# Mutating a nanobody against a YCII-related domain-containing protein

The target was a YCII-related domain-containing protein.

Target sequence: MFILNLTYIKPIIEVEKYLDTHISFLEKYYKEEKFICSGRKNPRTGGIILCNAQNIDEVNTIIKEDPFYKEKVATYEITEFIPTKYDDNFKSFC

Starting nanobody, numbered sequentially along the chain: EVQLVESGGGLVQPGGSLTLSCAASGFTVSDYTTAWYRQAPGKKRELVAGISDSGELGYMDSVKGRFTISRDNAKNSVYLQMNSLRAEDTAVYYCATYVVSRRGGRRVWGQGTLVTVSS

Backbone model:
Amino acid sequence: MFILNLTYIKPIIEVEKYLDTHISFLEKYYKEEKFICSGRKNPRTGGIILCNAQNIDEVNTIIKEDPFYKEKVATYEITEFIPTKYDDNFKSFC
Amino acid sequence: EVQLVESGGGLVQPGGSLTLSCAASGFTVSDYTTAWYRQAPGKKRELVAGISDSGELGYMDSVKGRFTISRDNAKNSVYLQMNSLRAEDTAVYYCATYVVSRRGGRRVWGQGTLVTVSS
């Protein structure tokens, strides 16, 4: 399971410019059942995506479709972890 | 209920000035990025300016030096001061905020205010 940690590297006007197409990218991968949840960081320096891709190569392929990646609006930091404990309601994602 | 209401649009001559207001209700406007967009007849809606929760400002190149975005937290409002207006600035102006709750996020739009720049 992967944590995708996005950090904005461009001014807020650039983030706003690509926000709607970034949201469409998220919607695609929720529909394909690759994204579990996502949200804004606090403080609002970027976002987090919880991703259930098969491997890092699939994650990198997915990332390349994000307008924030393509336009260098944000950087991605990828952390893989193995869920060893989870709430029963989360089991279907593991 | 989450709402944005624009006001201050009107008819102005080239070189003139207007101040637009965006009043927010149902949420704290300083918790989010609020942006101004405009849509001219037959064109797509375009970003004009934005102010972040931290107070960072951003402008499209076409309006830099002529437009100023600001926020008044006490009035829960965002403003767009438009100076040196040109015919190409004629559009319906909208404010927008992407509001987030534990139930998810949504973009909130105002109904718009018309700005006409004409002799």

Nothing was measured at the bench: all structures and effects on binding were computed predictions.

## Trial 1: T33L

T33L, in CDR1, was predicted to boost binding. Thr33 had only grazed the target's helical residues Ile12 and Glu16, whereas Leu33 packed against both. Framework Met60 also gained a contact with target Lys17. The longer, nonpolar leucine probably filled the space beside Ile12 better. This variant became the template, the design on which further mutations were made.

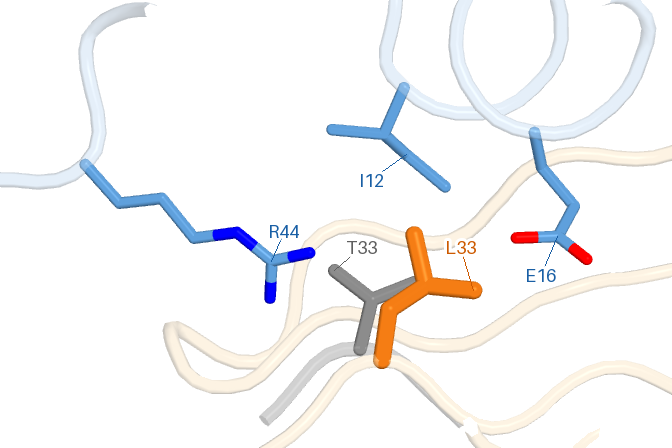
T33L with target Ile12, Glu16 and Arg44, showing the old side chain in gray, the new one in orange and target residues in blue. Each close-up shows one of several predicted models, with close polar atoms joined by dashes; the text goes by what most predictions agree on, which may be fewer bonds.

## Trial 2: S54K and V99I

Pairing S54K in CDR2 with V99I in CDR3 was predicted to diminish binding sharply, and the template was kept. Neither Ser54 nor Val99 had held a stable contact with the target, and the variant could not be placed reliably. The contacts offered no explanation.

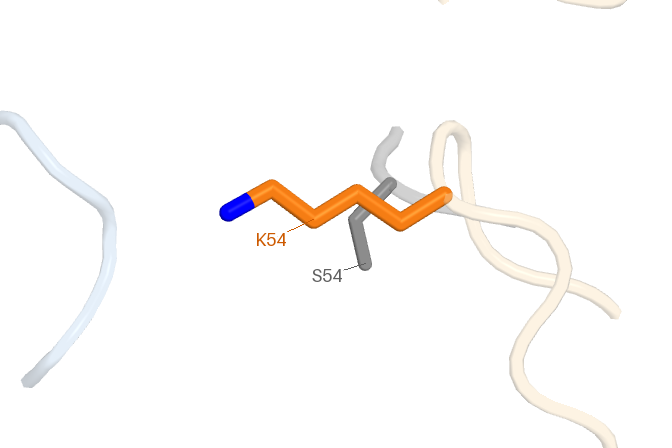
S54K, with no target residue near enough to draw.

## Trial 3: L33F and S54D

L33F in CDR1 and S54D in CDR2 greatly diminished predicted binding and were dropped. Phe33 kept leucine's contacts with target Ile12 and Glu16 and also reached Ile13. However, binder Ala35 and Tyr37 stopped packing against Glu16, and Tyr37 lost its hydrogen bond to it. Position 54 stayed out of steady contact. The ring may have crowded its neighbors away from Glu16, though Asp54 could also have contributed.

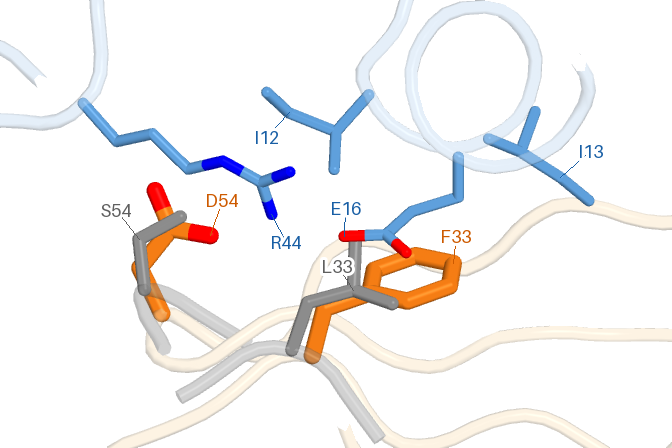
L33F and S54D with target Ile12, Ile13, Glu16 and Arg44.

## Trial 4: D31R and V99I

A boost in binding was predicted for D31R in CDR1 with V99I in CDR3, and both entered the template. Asp31, which had a backbone hydrogen bond to target Arg44 in the starting design, by now only brushed target Arg40. Arg31 made no lasting contact, nor did either residue at binder position 99. The contacts did not explain the gain, and neither mutation could be credited alone.

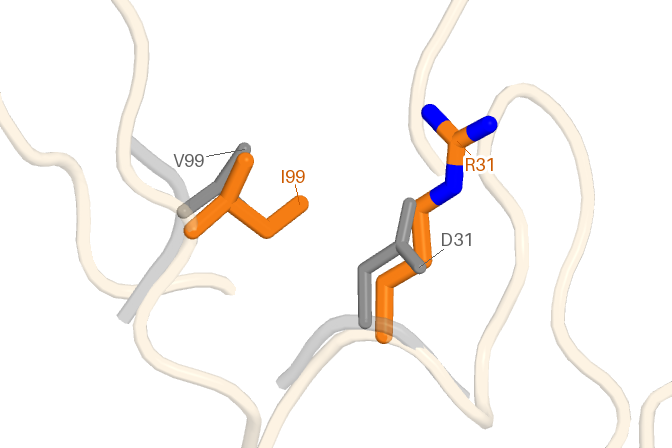
D31R and V99I, with no target residue within drawing range.

## Trial 5: S52K and E56A

The CDR2 mutations S52K and E56A were predicted to diminish binding severely, leaving the template unchanged. Ser52 and Glu56 had both rested against target Ile12, and Glu56 had hydrogen-bonded to its backbone. No dependable pose emerged for the variant. An alanine side chain cannot form that bond, and a long, charged lysine probably suited the nonpolar Ile12 poorly, so either could have been responsible.

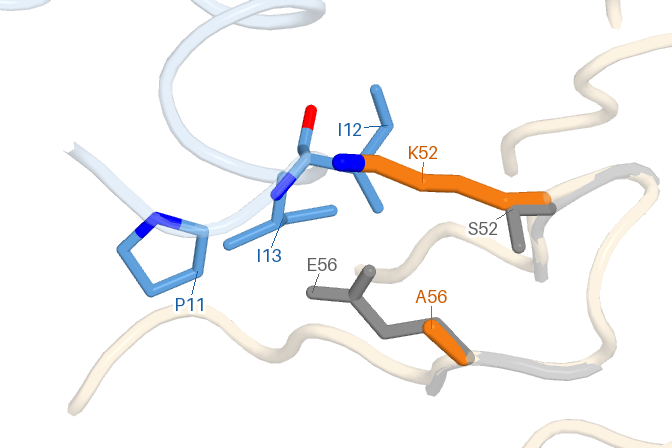
S52K and E56A, overlaid on the earlier design's pose, with target Pro11, Ile12 and Ile13.

## Trial 6: S54K

On its own, S54K was predicted to diminish binding and was not kept. Neither serine nor lysine at this CDR2 position engaged the target steadily, so the cause was unclear. The result suggested that Lys54 had contributed to the loss in trial 2, although the template then was different.

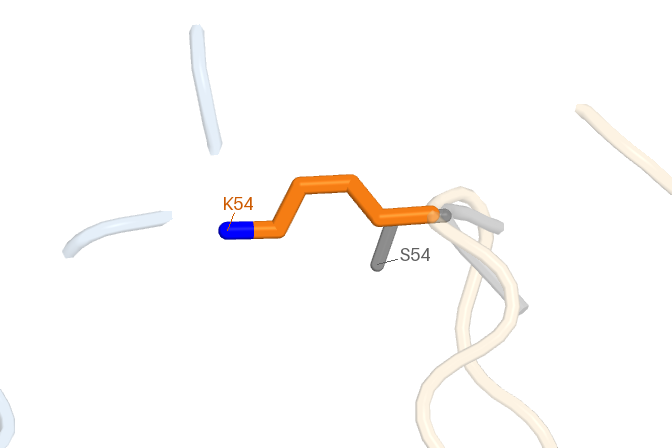
S54K, with no target residue close enough to appear.

## Trial 7: L33Y

L33Y diminished predicted binding, so leucine stayed in CDR1. Tyr33 still lay against target Ile12 and Glu16, but binder Ala35 lost its packing with Glu16 and Tyr37 lost its hydrogen bond. The template's contact between Val100 and target Arg40 also disappeared. The resemblance to the Phe33 variant suggested that an aromatic ring here was too bulky for the surrounding contacts.

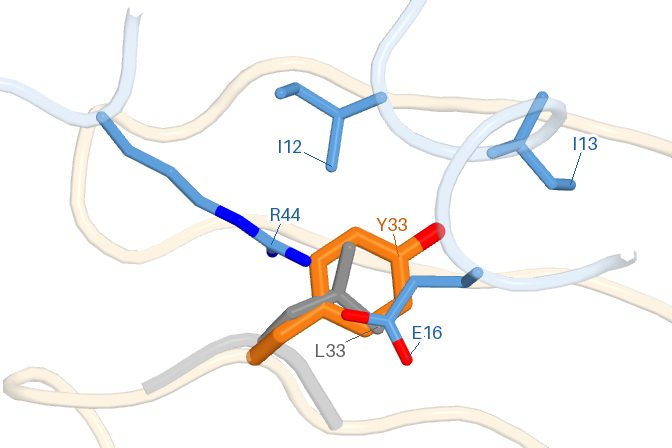
L33Y with target Ile12, Ile13, Glu16 and Arg44.

## Trial 8: A35K and S52L

Together, A35K in CDR1 and S52L in CDR2 were predicted to diminish binding steeply, and both were discarded. Ala35 had sat against target Glu16, and Ser52 against target Ile12. The variant had no trustworthy placement. Lysine near a glutamate and leucine near an isoleucine were chemically plausible pairings, but one or both sites may have lacked room for a larger side chain.

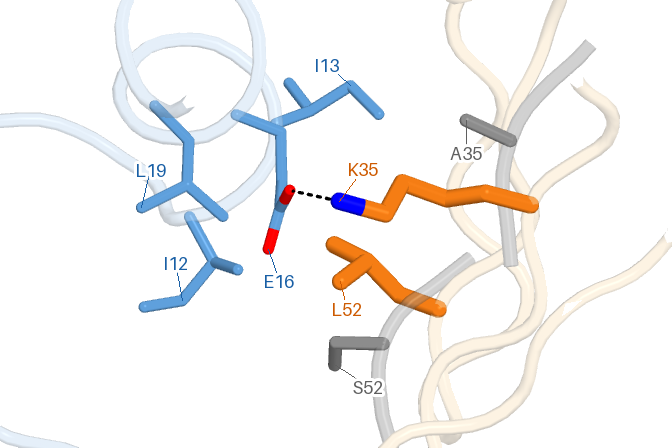
A35K and S52L with target Ile12, Ile13, Glu16 and Leu19.

## Trial 9: V29L and D53E

V29L in CDR1 with D53E in CDR2 was predicted to boost binding, and the pair joined the template. Position 29 had no stable target contact before or after. Asp53 no longer held its starting salt bridge to target Arg44, while Glu53 lightly touched both Arg40 and Arg44. Its extra methylene may have brought the negative charge nearer these arginines, but the contact was marginal and an effect of Leu29 could not be excluded.

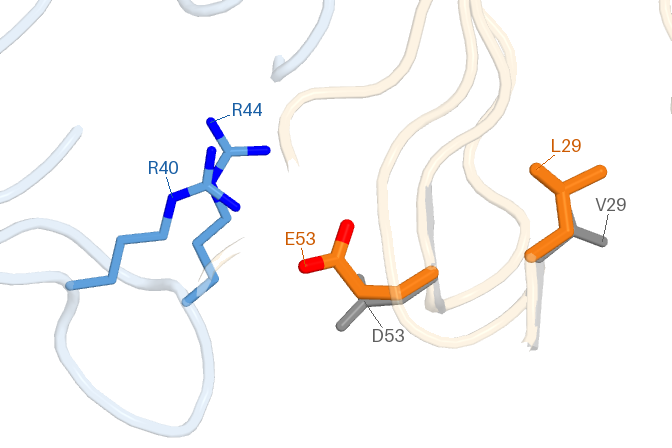
V29L and D53E with target Arg40 and Arg44.

## Trial 10: V100Y and R107F

Binding was predicted to diminish greatly with V100Y and R107F in CDR3, so the template stood. Val100 had packed against target Arg40, and Arg107 had formed salt bridges with target Glu16 and Asp20. The variant's position on the target was uncertain. Uncharged phenylalanine could not replace those bridges, a likely cause, though the bulkier Tyr100 may have added to the loss.

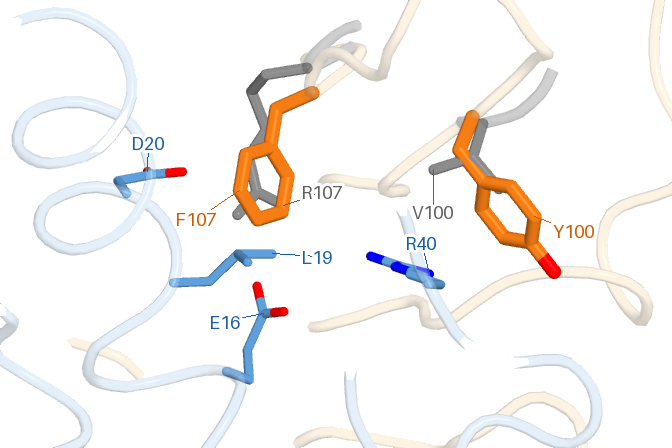
V100Y and R107F, superimposed on the earlier design's pose, with target Glu16, Leu19, Asp20 and Arg40.

## Trial 11: Y59V and V100W

Y59V in CDR2 and V100W in CDR3 were predicted to diminish binding and were set aside. Val59 skimmed target Ile13 as Tyr59 had, and Trp100 leaned on target Arg40 as Val100 had. The larger ring found no new partner, and the contacts did not reveal which mutation was costly.

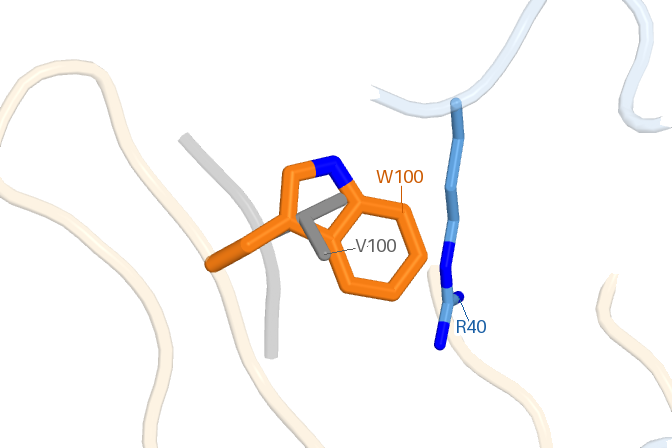
V100W with target Arg40.

## Trial 12: L33N and G58I

Combining L33N in CDR1 with G58I in CDR2 sharply diminished predicted binding, and neither was retained. Leu33 had packed against target Ile12 and Glu16, while Gly58 had just reached target Ile13. The variant gave no reliable bound arrangement. Polar asparagine may have weakened the nonpolar packing, and isoleucine may not have fitted where there had been no side chain.

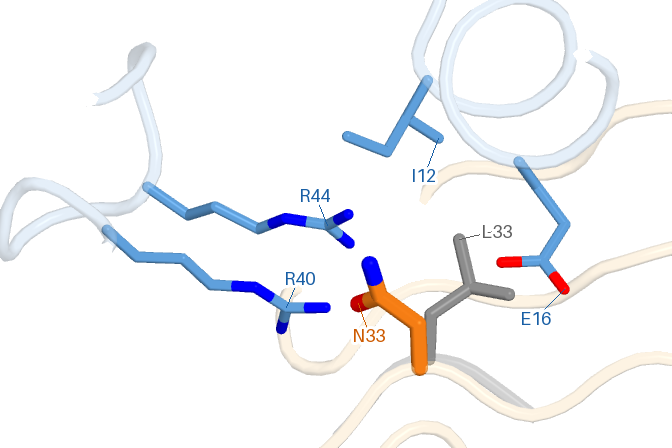
L33N, placed on the earlier design's pose, with target Ile12, Glu16, Arg40 and Arg44.

## Trial 13: R107Y

The single CDR3 mutation R107Y was predicted to diminish binding severely and was rejected. Arg107 had paired with target Glu16 and Asp20, one helical turn apart, and with tyrosine there the nanobody could not be positioned confidently. This isolated position 107 and suggested that a neutral ring could not satisfy the acidic pair.

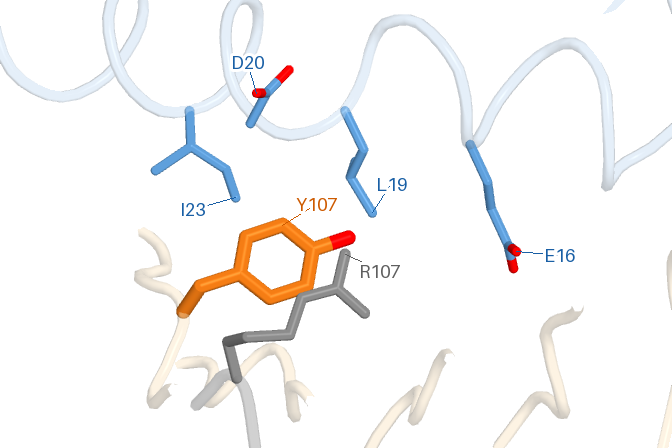
R107Y with target Glu16, Leu19, Asp20 and Ile23.

## Trial 14: R107K

R107K was predicted to diminish binding greatly as well, so arginine remained. Lys107 preserved the salt bridges to target Glu16 and Asp20, but framework Tyr37 lost its packing against Glu16. Positive charge alone therefore seemed insufficient. Arginine's flat guanidinium group, with its several hydrogen-bond donors, may have held Glu16 in a better position, though the contacts only partly explained so large a drop.

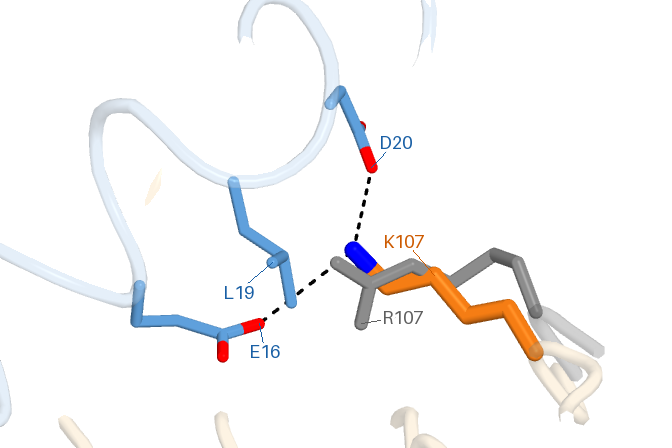
R107K with target Glu16, Leu19 and Asp20.

## Trial 15: Y98H

With Y98H in CDR3, predicted binding diminished, and the template kept its tyrosine. Like Tyr98, His98 packed against target Leu19 and Ile23, and it added a hydrogen bond to target Arg40. The smaller, more polar ring probably covered the nonpolar pair less well, at a cost the new bond did not repay.

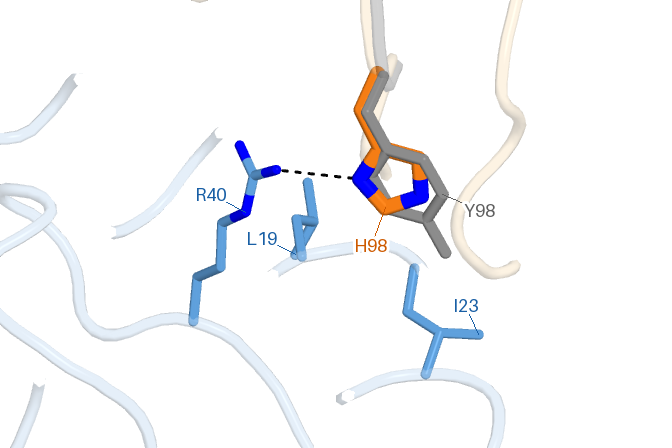
Y98H with target Leu19, Ile23 and Arg40.

## Trial 16: E53W and G58V

E53W and G58V, both in CDR2, were predicted to diminish binding steeply and were not adopted. Glu53 had made glancing contact with target Arg40 and Arg44, and Gly58 with target Ile13. No convincing pose was found for the variant. Replacing an acid near two arginines with a bulky ring may have hurt, as may a branched residue at position 58, a feature shared with trial 12.

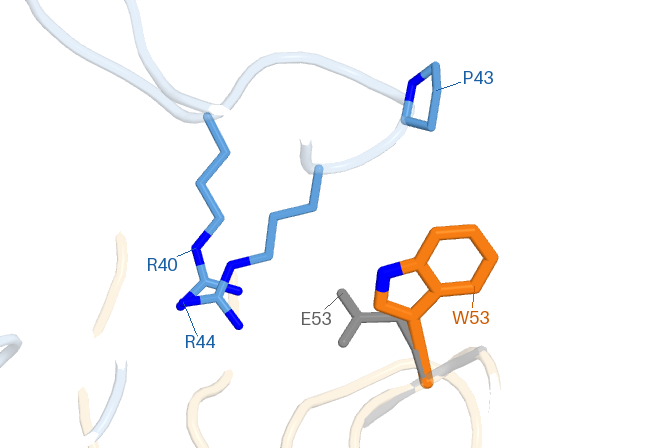
E53W, laid over the earlier design's pose, with target Arg40, Pro43 and Arg44.

## The design with V29L, D31R, T33L, D53E and V99I

The template from trial 9 was the best design overall. Its five mutations together were predicted to boost binding greatly over the starting nanobody, and its interface was modelled with moderate confidence.

Final sequence: EVQLVESGGGLVQPGGSLTLSCAASGFTLSRYLTAWYRQAPGKKRELVAGISESGELGYMDSVKGRFTISRDNAKNSVYLQMNSLRAEDTAVYYCATYIVSRRGGRRVWGQGTLVTVSS

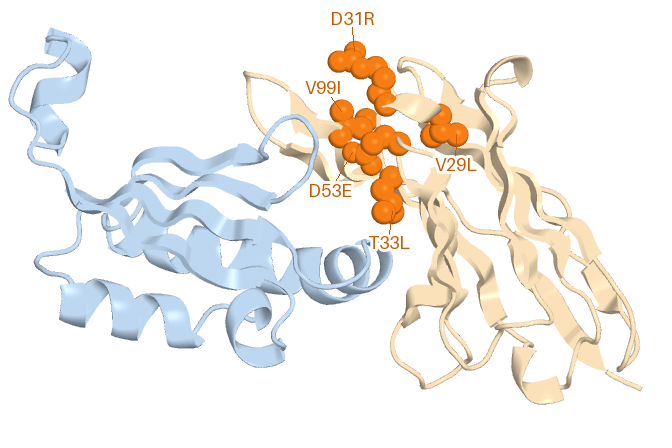
The whole final complex, with the target in pale blue, the binder in pale orange and side chains that differ from the start as orange spheres.

## What the predictions favored

The predictions favored a binder that fitted closely along the target's helical surface from Ile12 to Ile23, especially around Glu16. That glutamate was met by the binder's Leu33, small Ala35, hydrogen-bonding Tyr37 and Arg107, which also bridged to target Asp20. Single mutations gave the clearest preferences: an aliphatic leucine at 33, arginine specifically at 107, and tyrosine over histidine at 98, against target Leu19 and Ile23.

Around this core, binder Ser52 and Glu56 held target Ile12, with Glu56 bonding to its backbone. Nonpolar framework residues contributed too, Leu47 covering target Ile13, Glu16 and Lys17, and Met60 meeting Lys17. Binder Val100 packed against target Arg40, and an acidic Glu53 nearby may have helped.

The predictions argued against aromatic rings at binder position 33, lysine at 54, and replacing Arg107, even with lysine. Larger side chains at 35, 52, 58 and 100, and alanine at 56, also appeared best avoided, though these were tried only in pairs.